The target is a bacterial enzyme resembling RimI, the acetylase of ribosomal protein S18.

Target sequence: MELKIRQAQENEIDVLLEFEQGIVAAERSYDETLKEGEFHYYDLLELIKSAEAEVLVAAIGNQIVGSGYAKIVDAKPYQKYAKYVHLGFMYVRPEYRGQGINKLILEALTNWAKEQKISEVRLQVYDQNESAKKAYSKAGFKPNLLEMRIEI

The site combines an N-terminal strand, running from L3 to Q7, with the neighboring loop residues M1, E2 and Q9 and a helical face bearing L104, A108, N111 and E115.

The starting design is a 64-residue minibinder: HEETVAEIRERKARETIREIREQGYSGNVYVMIPLPDGSLLLLQFKNEDPEAPVITLPAVKLTR

Backbone model:
Amino acid sequence: MELKIRQAQENEIDVLLEFEQGIVAAERSYDETLKEGEFHYYDLLELIKSAEAEVLVAAIGNQIVGSGYAKIVDAKPYQKYAKYVHLGFMYVRPEYRGQGINKLILEALTNWAKEQKISEVRLQVYDQNESAKKAYSKAGFKPNLLEMRIEI
Amino acid sequence: HEETVAEIRERKARETIREIREQGYSGNVYVMIPLPDGSLLLLQFKNEDPEAPVITLPAVKLTR
Repeated sequence: MELKIRQAQENEIDVLLEFEQGIVAAERSYDETLKEGEFHYYDLLELIKSAEAEVLVAAIGNQIVGSGYAKIVDAKPYQKYAKYVHLGFMYVRPEYRGQGINKLILEALTNWAKEQKISEVRLQVYDQNESAKKAYSKAGFKPNLLEMRIEI
Repeated sequence: HEETVAEIRERKARETIREIREQGYSGNVYVMIPLPDGSLLLLQFKNEDPEAPVITLPAVKLTR
């Protein structure tokens, strides 16, 4: 059964919103400050329509099983590169995890960044998410900045 | 005459690309095609541009 990675379509928004909630649910164990109840991280329709973003899905037959996006971001004026690509929305359905689908999505997104002539690619991962940190390290990402917080 | 793995590879690549192009996606498509010898064929192509080359990518380990 073939796996394909392609652009998301606007009419697939309901499954993408399901994936977003899957990410939120998983991240509650890493971030005690997330609000209770339903909320959204992203404007996914805006991202799908944007020429400065690429929303990808992984599909097996007619079933969408994974997601990710790349978004062009203006860097700070003091940084060497004027723009970078930010990766987010990385999700694979639980029953399809451990099969390298995230790696394929990541390769497709970094290839898109190269096509945009942007070599700086960034992502954020919760410090407690050791599995994700290992996966991105194997893909060649290096730690850069640590966000620290305190409740007073 | 039974097809060799090489002949199956060529046929599956051609058939898969044709089917995906008929679905009308825009942009790059990445497809992983399992072959009978247990190997994986990874292809990248711009779906809206049949004149652009189809690129064979290095094998990707999918067990992680």

All structures and binding changes here are computed, reflecting how a prediction model judges each variant's interface, and none is measured. Each step is compared with the baseline, the best design so far.

## Step 1: Y25I and T63E

Binder Y25, in a loop, hydrogen-bonds to target R6 and rests against R6 and Q9, while binder T63 only grazes target residues 98–100. The double swap is predicted to bind more weakly, and no reliable pose emerges. Isoleucine lacks tyrosine's ring and hydroxyl, but either swap could be responsible.

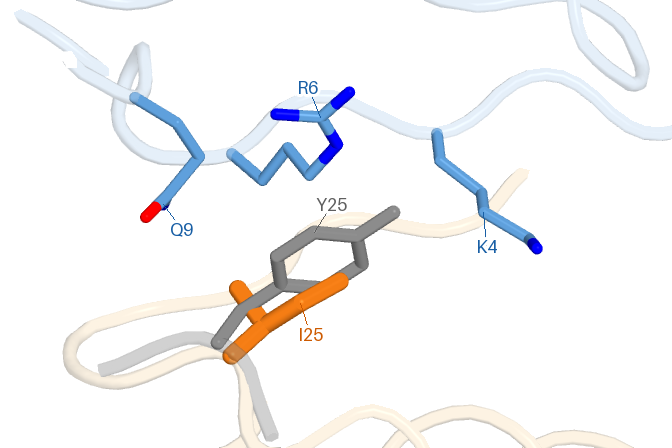
Y25I beside target K4, R6 and Q9, with the old side chain gray, the new one orange and target residues blue. The close-ups each come from a single predicted structure, whose polar contacts are dashed; some don't hold up in repeat predictions, and the text doesn't count them.

## Step 2: Q23Y and Y30F

Helical Q23 of the binder brushes target K4. Y30, on the binder's first strand, pairs its backbone with target I5, contacts I5, A108 and N111, and hydrogen-bonds to N111. Together the swaps are predicted to impair binding. The pose is uncertain, so the missing hydroxyl at 30 cannot be weighed against the added bulk at 23.

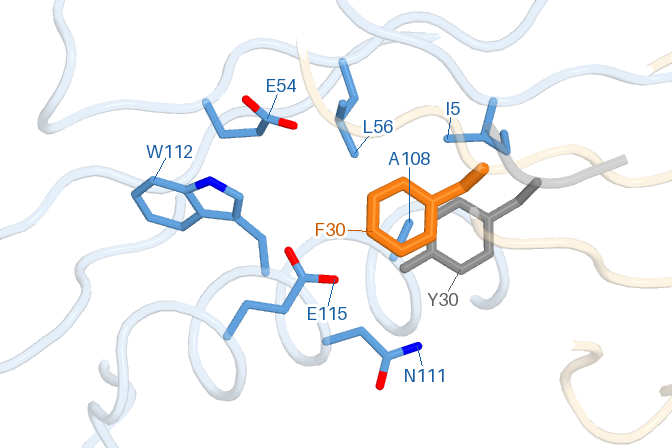
Y30F among target residues including I5, A108, N111 and E115.

## Step 3: Y25P and R64L

Y25 lies against target R6 and Q9, and the binder's last residue, R64, forms a backbone hydrogen bond with target G98. This variant is predicted to bind more weakly and has no dependable pose. Proline removes the aromatic ring and constrains the loop, though R64L may also contribute.

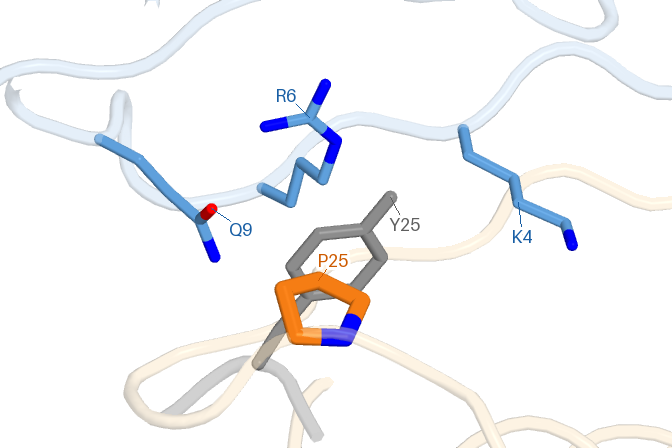
Y25P near target K4, R6 and Q9.

## Step 4: Y30W

Tryptophan replaces the binder tyrosine that spans target I5, A108 and N111. Predicted binding is essentially unchanged, and the baseline stays. W30 keeps the backbone pairing and touches the same three residues but loses the hydrogen bond to N111. That bond therefore seems dispensable when a large ring covers the patch.

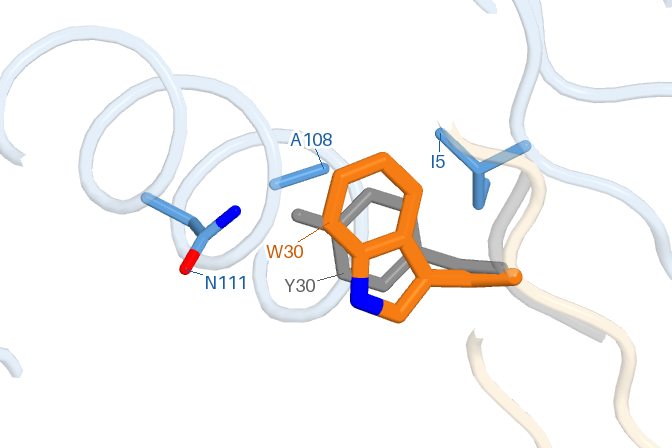
Y30W with target I5, A108 and N111.

## Step 5: M32Y

M32, on the binder's first strand, pairs its backbone with target L3 and leans on the same residue. The swap is predicted to improve binding and enters the baseline. Y32 retains both interactions and also reaches target I5 and L104. Its broad ring probably bridges the hydrophobic side chains of strand and helix, outweighing losses elsewhere that include Y25's hydrogen bond to target R6.

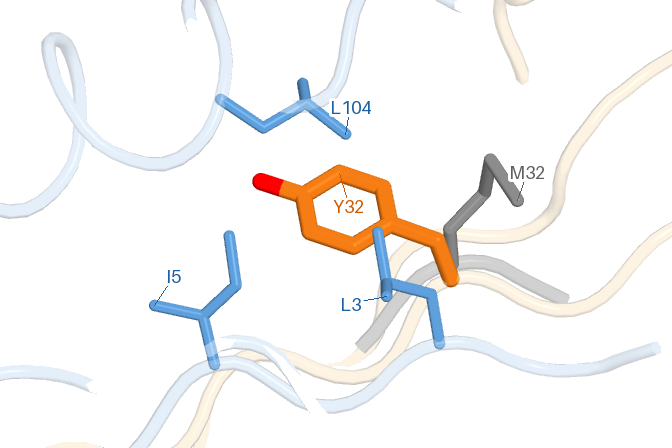
M32Y with target L3, I5 and L104.

## Step 6: Y32H

Histidine takes the place of the binder ring touching target L3, I5 and L104. The variant is predicted to bind much more weakly, with no trustworthy pose. A smaller, more polar ring is likely a poor partner for three aliphatic side chains.

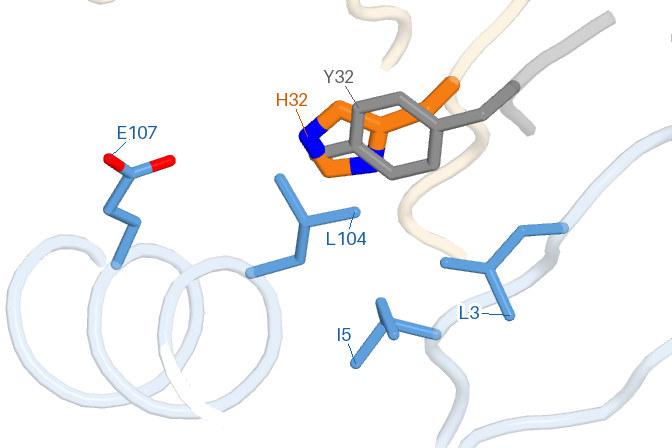
Y32H near target L3, I5, L104 and E107.

## Step 7: I20Y

I20, on the binder's helix, sits against target K4. Tyrosine here is predicted to impair binding. Y20 touches both K4 and R6, while binder V29 loses its contact with R6 and other contacts shift. The ring may disturb its neighbors, but the contacts offer no clear explanation.

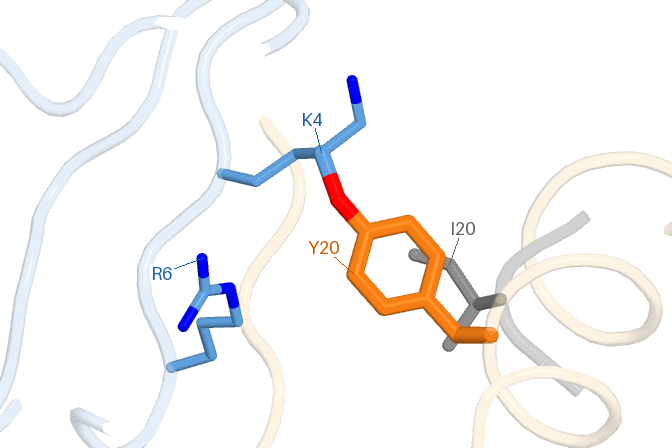
I20Y beside target K4 and R6.

## Step 8: P58A

P58, in the binder's third strand, has no lasting contact with the target. The alanine variant is predicted to bind more tightly and becomes the baseline. A58 makes no steady contact either, but binder K12 gains a salt bridge to target E2, Y25 meets target K4, and L62 leaves target L104. Proline lacks a backbone NH, so replacing it may let the sheet settle differently.

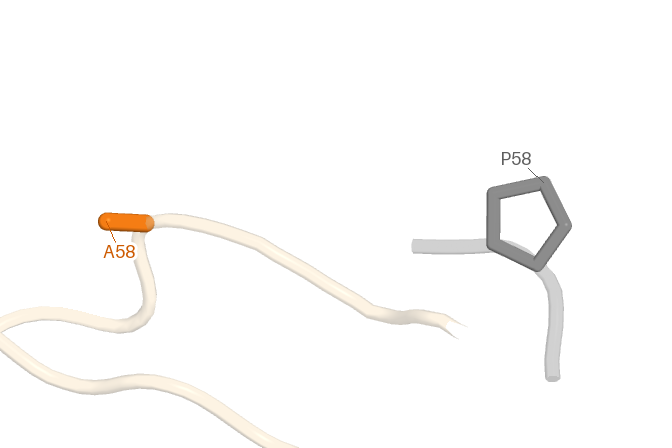
P58A, with the old binder laid onto the new pose and no target residue close enough to draw.

## Step 9: Y25W and V31F

Binder Y25 now rests on target K4 and R6, and V31, in the first strand, also touches K4. Enlarging both is predicted to impair binding severely. No convincing pose results. Crowding around K4 is plausible, but this step alone cannot separate the swaps.

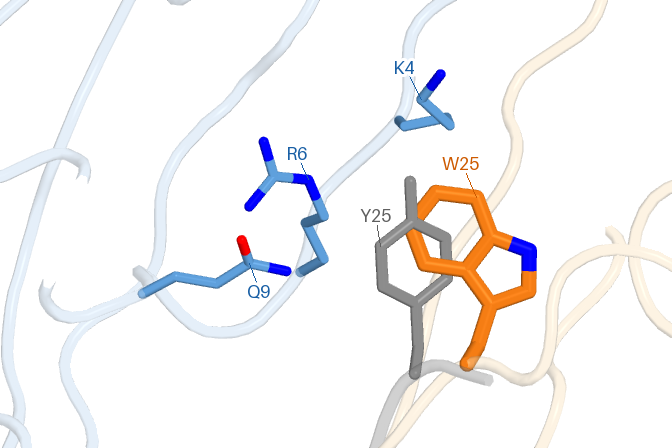
Y25W near target K4, R6 and Q9.

## Step 10: Y30A

Binder Y30 covers target I5 and A108 and hydrogen-bonds to N111. Trimmed to alanine, the design is predicted to bind more weakly. Only the backbone bond to I5 survives at this position, and Y32 loses its side-chain contact with target L3. Since tryptophan was tolerated, the likely need is a side chain large enough to reach the target's helix.

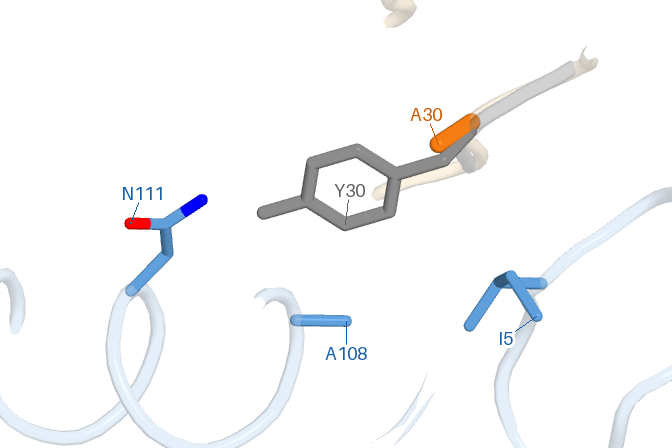
Y30A with target I5, A108 and N111.

## Step 11: Y32I

Isoleucine replaces binder Y32, which bridges target L3, I5 and L104. The swap is predicted to impair binding. I32 keeps the backbone pairing and touches L3 and L104 but, like the original methionine, misses I5. Hydrophobicity apparently needs to come with enough reach to cover all three.

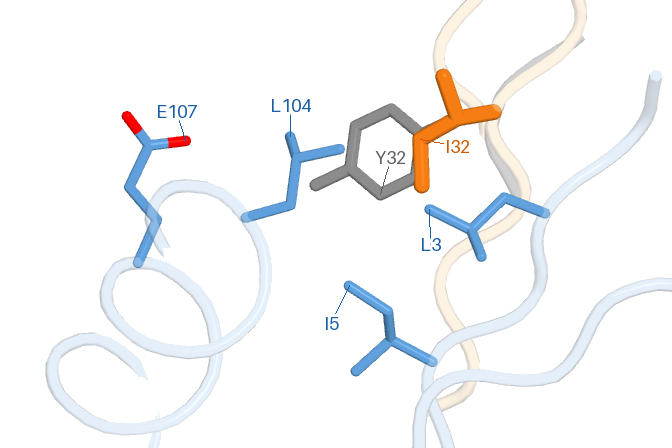
Y32I near target L3, I5, L104 and E107.

## Step 12: Y25W

Binder Y25, lying on target K4 and R6, becomes tryptophan, this time alone. The design is predicted to bind more tightly, and W25 is carried forward. The larger ring adds target Q9, probably because its flat face suits these long side chains. Elsewhere, binder V31 gains contact with target E2, and binder E19 is no longer close to that like charge. The comparison implicates V31F in step 9, at least when paired with W25.

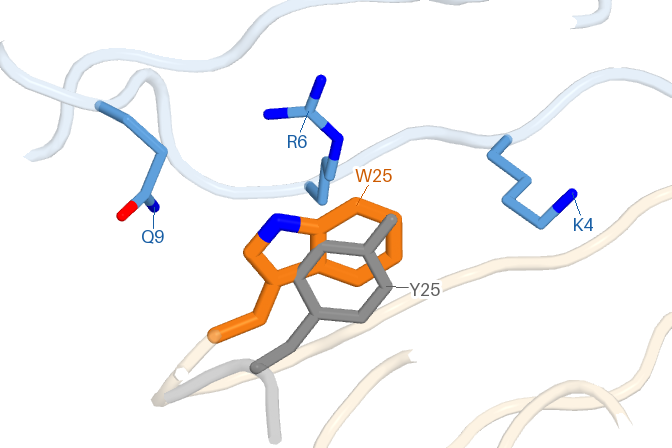
Y25W with target K4, R6 and Q9.

## Step 13: W25H and Y32V

Binder W25 covers target K4, R6 and Q9, and Y32 covers target L3, I5 and L104. Shrinking both is predicted to impair binding. H25 hydrogen-bonds to R6 and Q9 but packs only against R6. V32 keeps its backbone pairing, yet its side chain reaches only L104. The new hydrogen bonds seem not to repay the lost packing, though each swap's share is unknown.

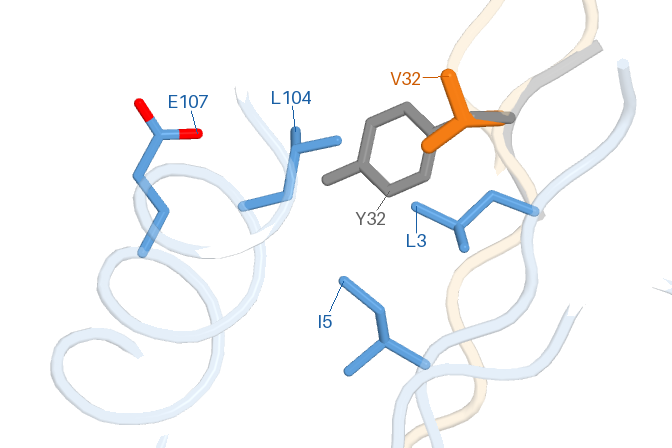
Y32V near target L3, I5, L104 and E107.

## Step 14: L42T

L42, in the binder's second strand, makes no steady target contact. With threonine, the design is predicted to bind more tightly, and the swap is kept. T42 also stays clear of the target. Threonine's branched side chain favors strands and might help the fold, but the contacts do not account for the gain.

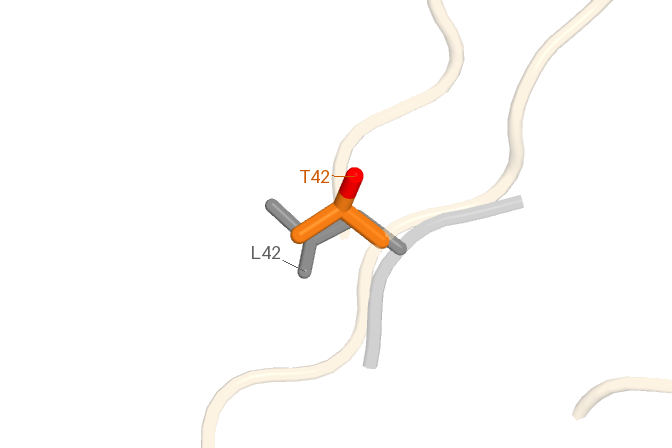
L42T, with no target residue close enough to draw.

## Step 15: R9V and V54D

Neither R9, in the binder's helix, nor V54, in one of its loops, consistently touches the target. The pair of swaps is predicted to improve binding, and both join the baseline. The new residues also lack steady contacts, so any benefit is presumably indirect and cannot be assigned to either one.

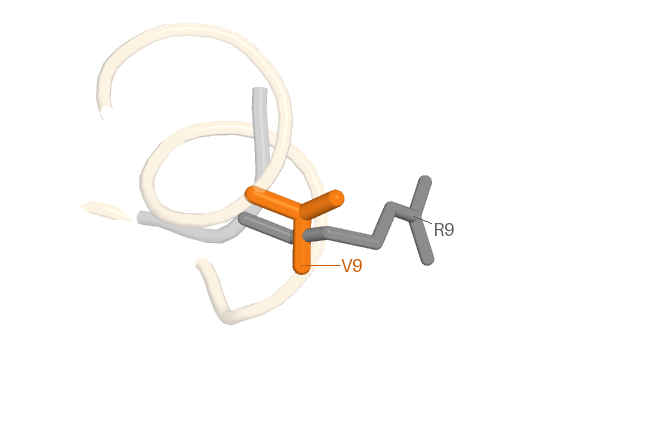
R9V, with no target residue near enough to show.

## Step 16: N47R and D49S

Binder loop residues N47 and D49 have no persistent contact with the target. Swapping both is predicted to improve binding, giving a new baseline. R47 and S49 form no steady contacts either. The loop becomes more positive near binder K46, a salt-bridge partner of target E115, but whether that matters is unresolved.

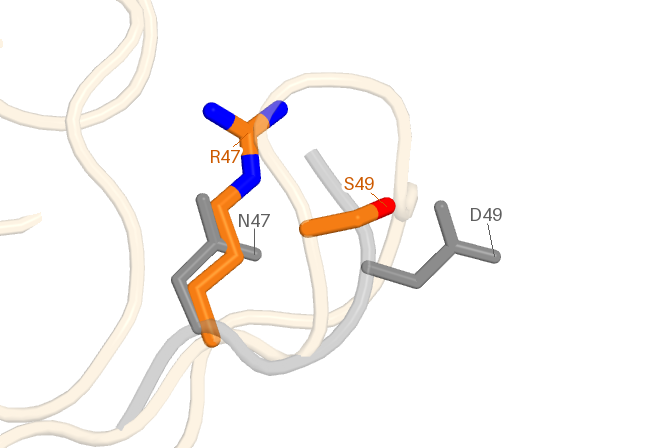
N47R and D49S, with no target residue close enough to draw.

## The resulting design

The best design overall carries R9V, Y25W, M32Y, L42T, N47R, D49S, V54D and P58A. It is predicted to bind much more tightly than the starting design, with a confidently modelled interface.

Final sequence: HEETVAEIVERKARETIREIREQGWSGNVYVYIPLPDGSLLTLQFKRESPEAPDITLAAVKLTR

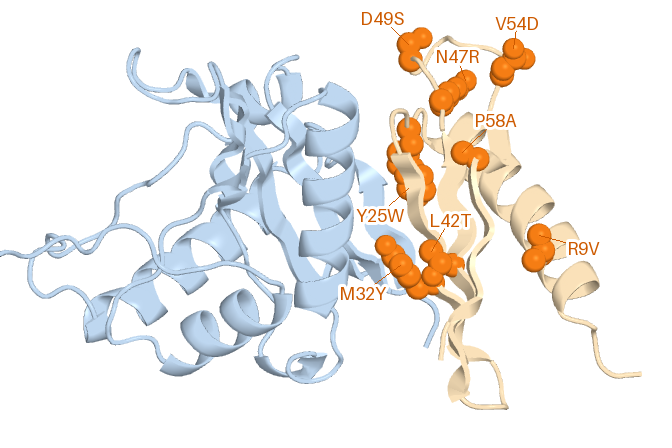
The whole final complex, with the target pale blue, the binder pale orange and side chains that differ from the start as orange spheres.

## What the target wants

The predictions favor a binder strand that pairs with the target's N-terminal strand, through backbone hydrogen bonds from binder positions 30 and 32 to target I5 and L3. Large aromatic side chains carry the packing. Position 32 does best with tyrosine, spanning target L3, I5 and L104. Position 30 accepts tyrosine or tryptophan over target I5 and A108, and position 25 favors tryptophan across target K4, R6 and Q9.

Polar contacts line the rim of the final model, though no step tests them directly. Binder K12, E19 and K46 form salt bridges with target E2, K4 and E115, respectively, while binder S26 and N28 hydrogen-bond to target Q7 and E115.

The predictions disfavor alanine at binder position 30, histidine or isoleucine at 32, tyrosine at 20, and phenylalanine at 31 alongside W25. They also reward several changes outside the contact surface, including removal of the strand proline at 58, so the supporting fold deserves attention too.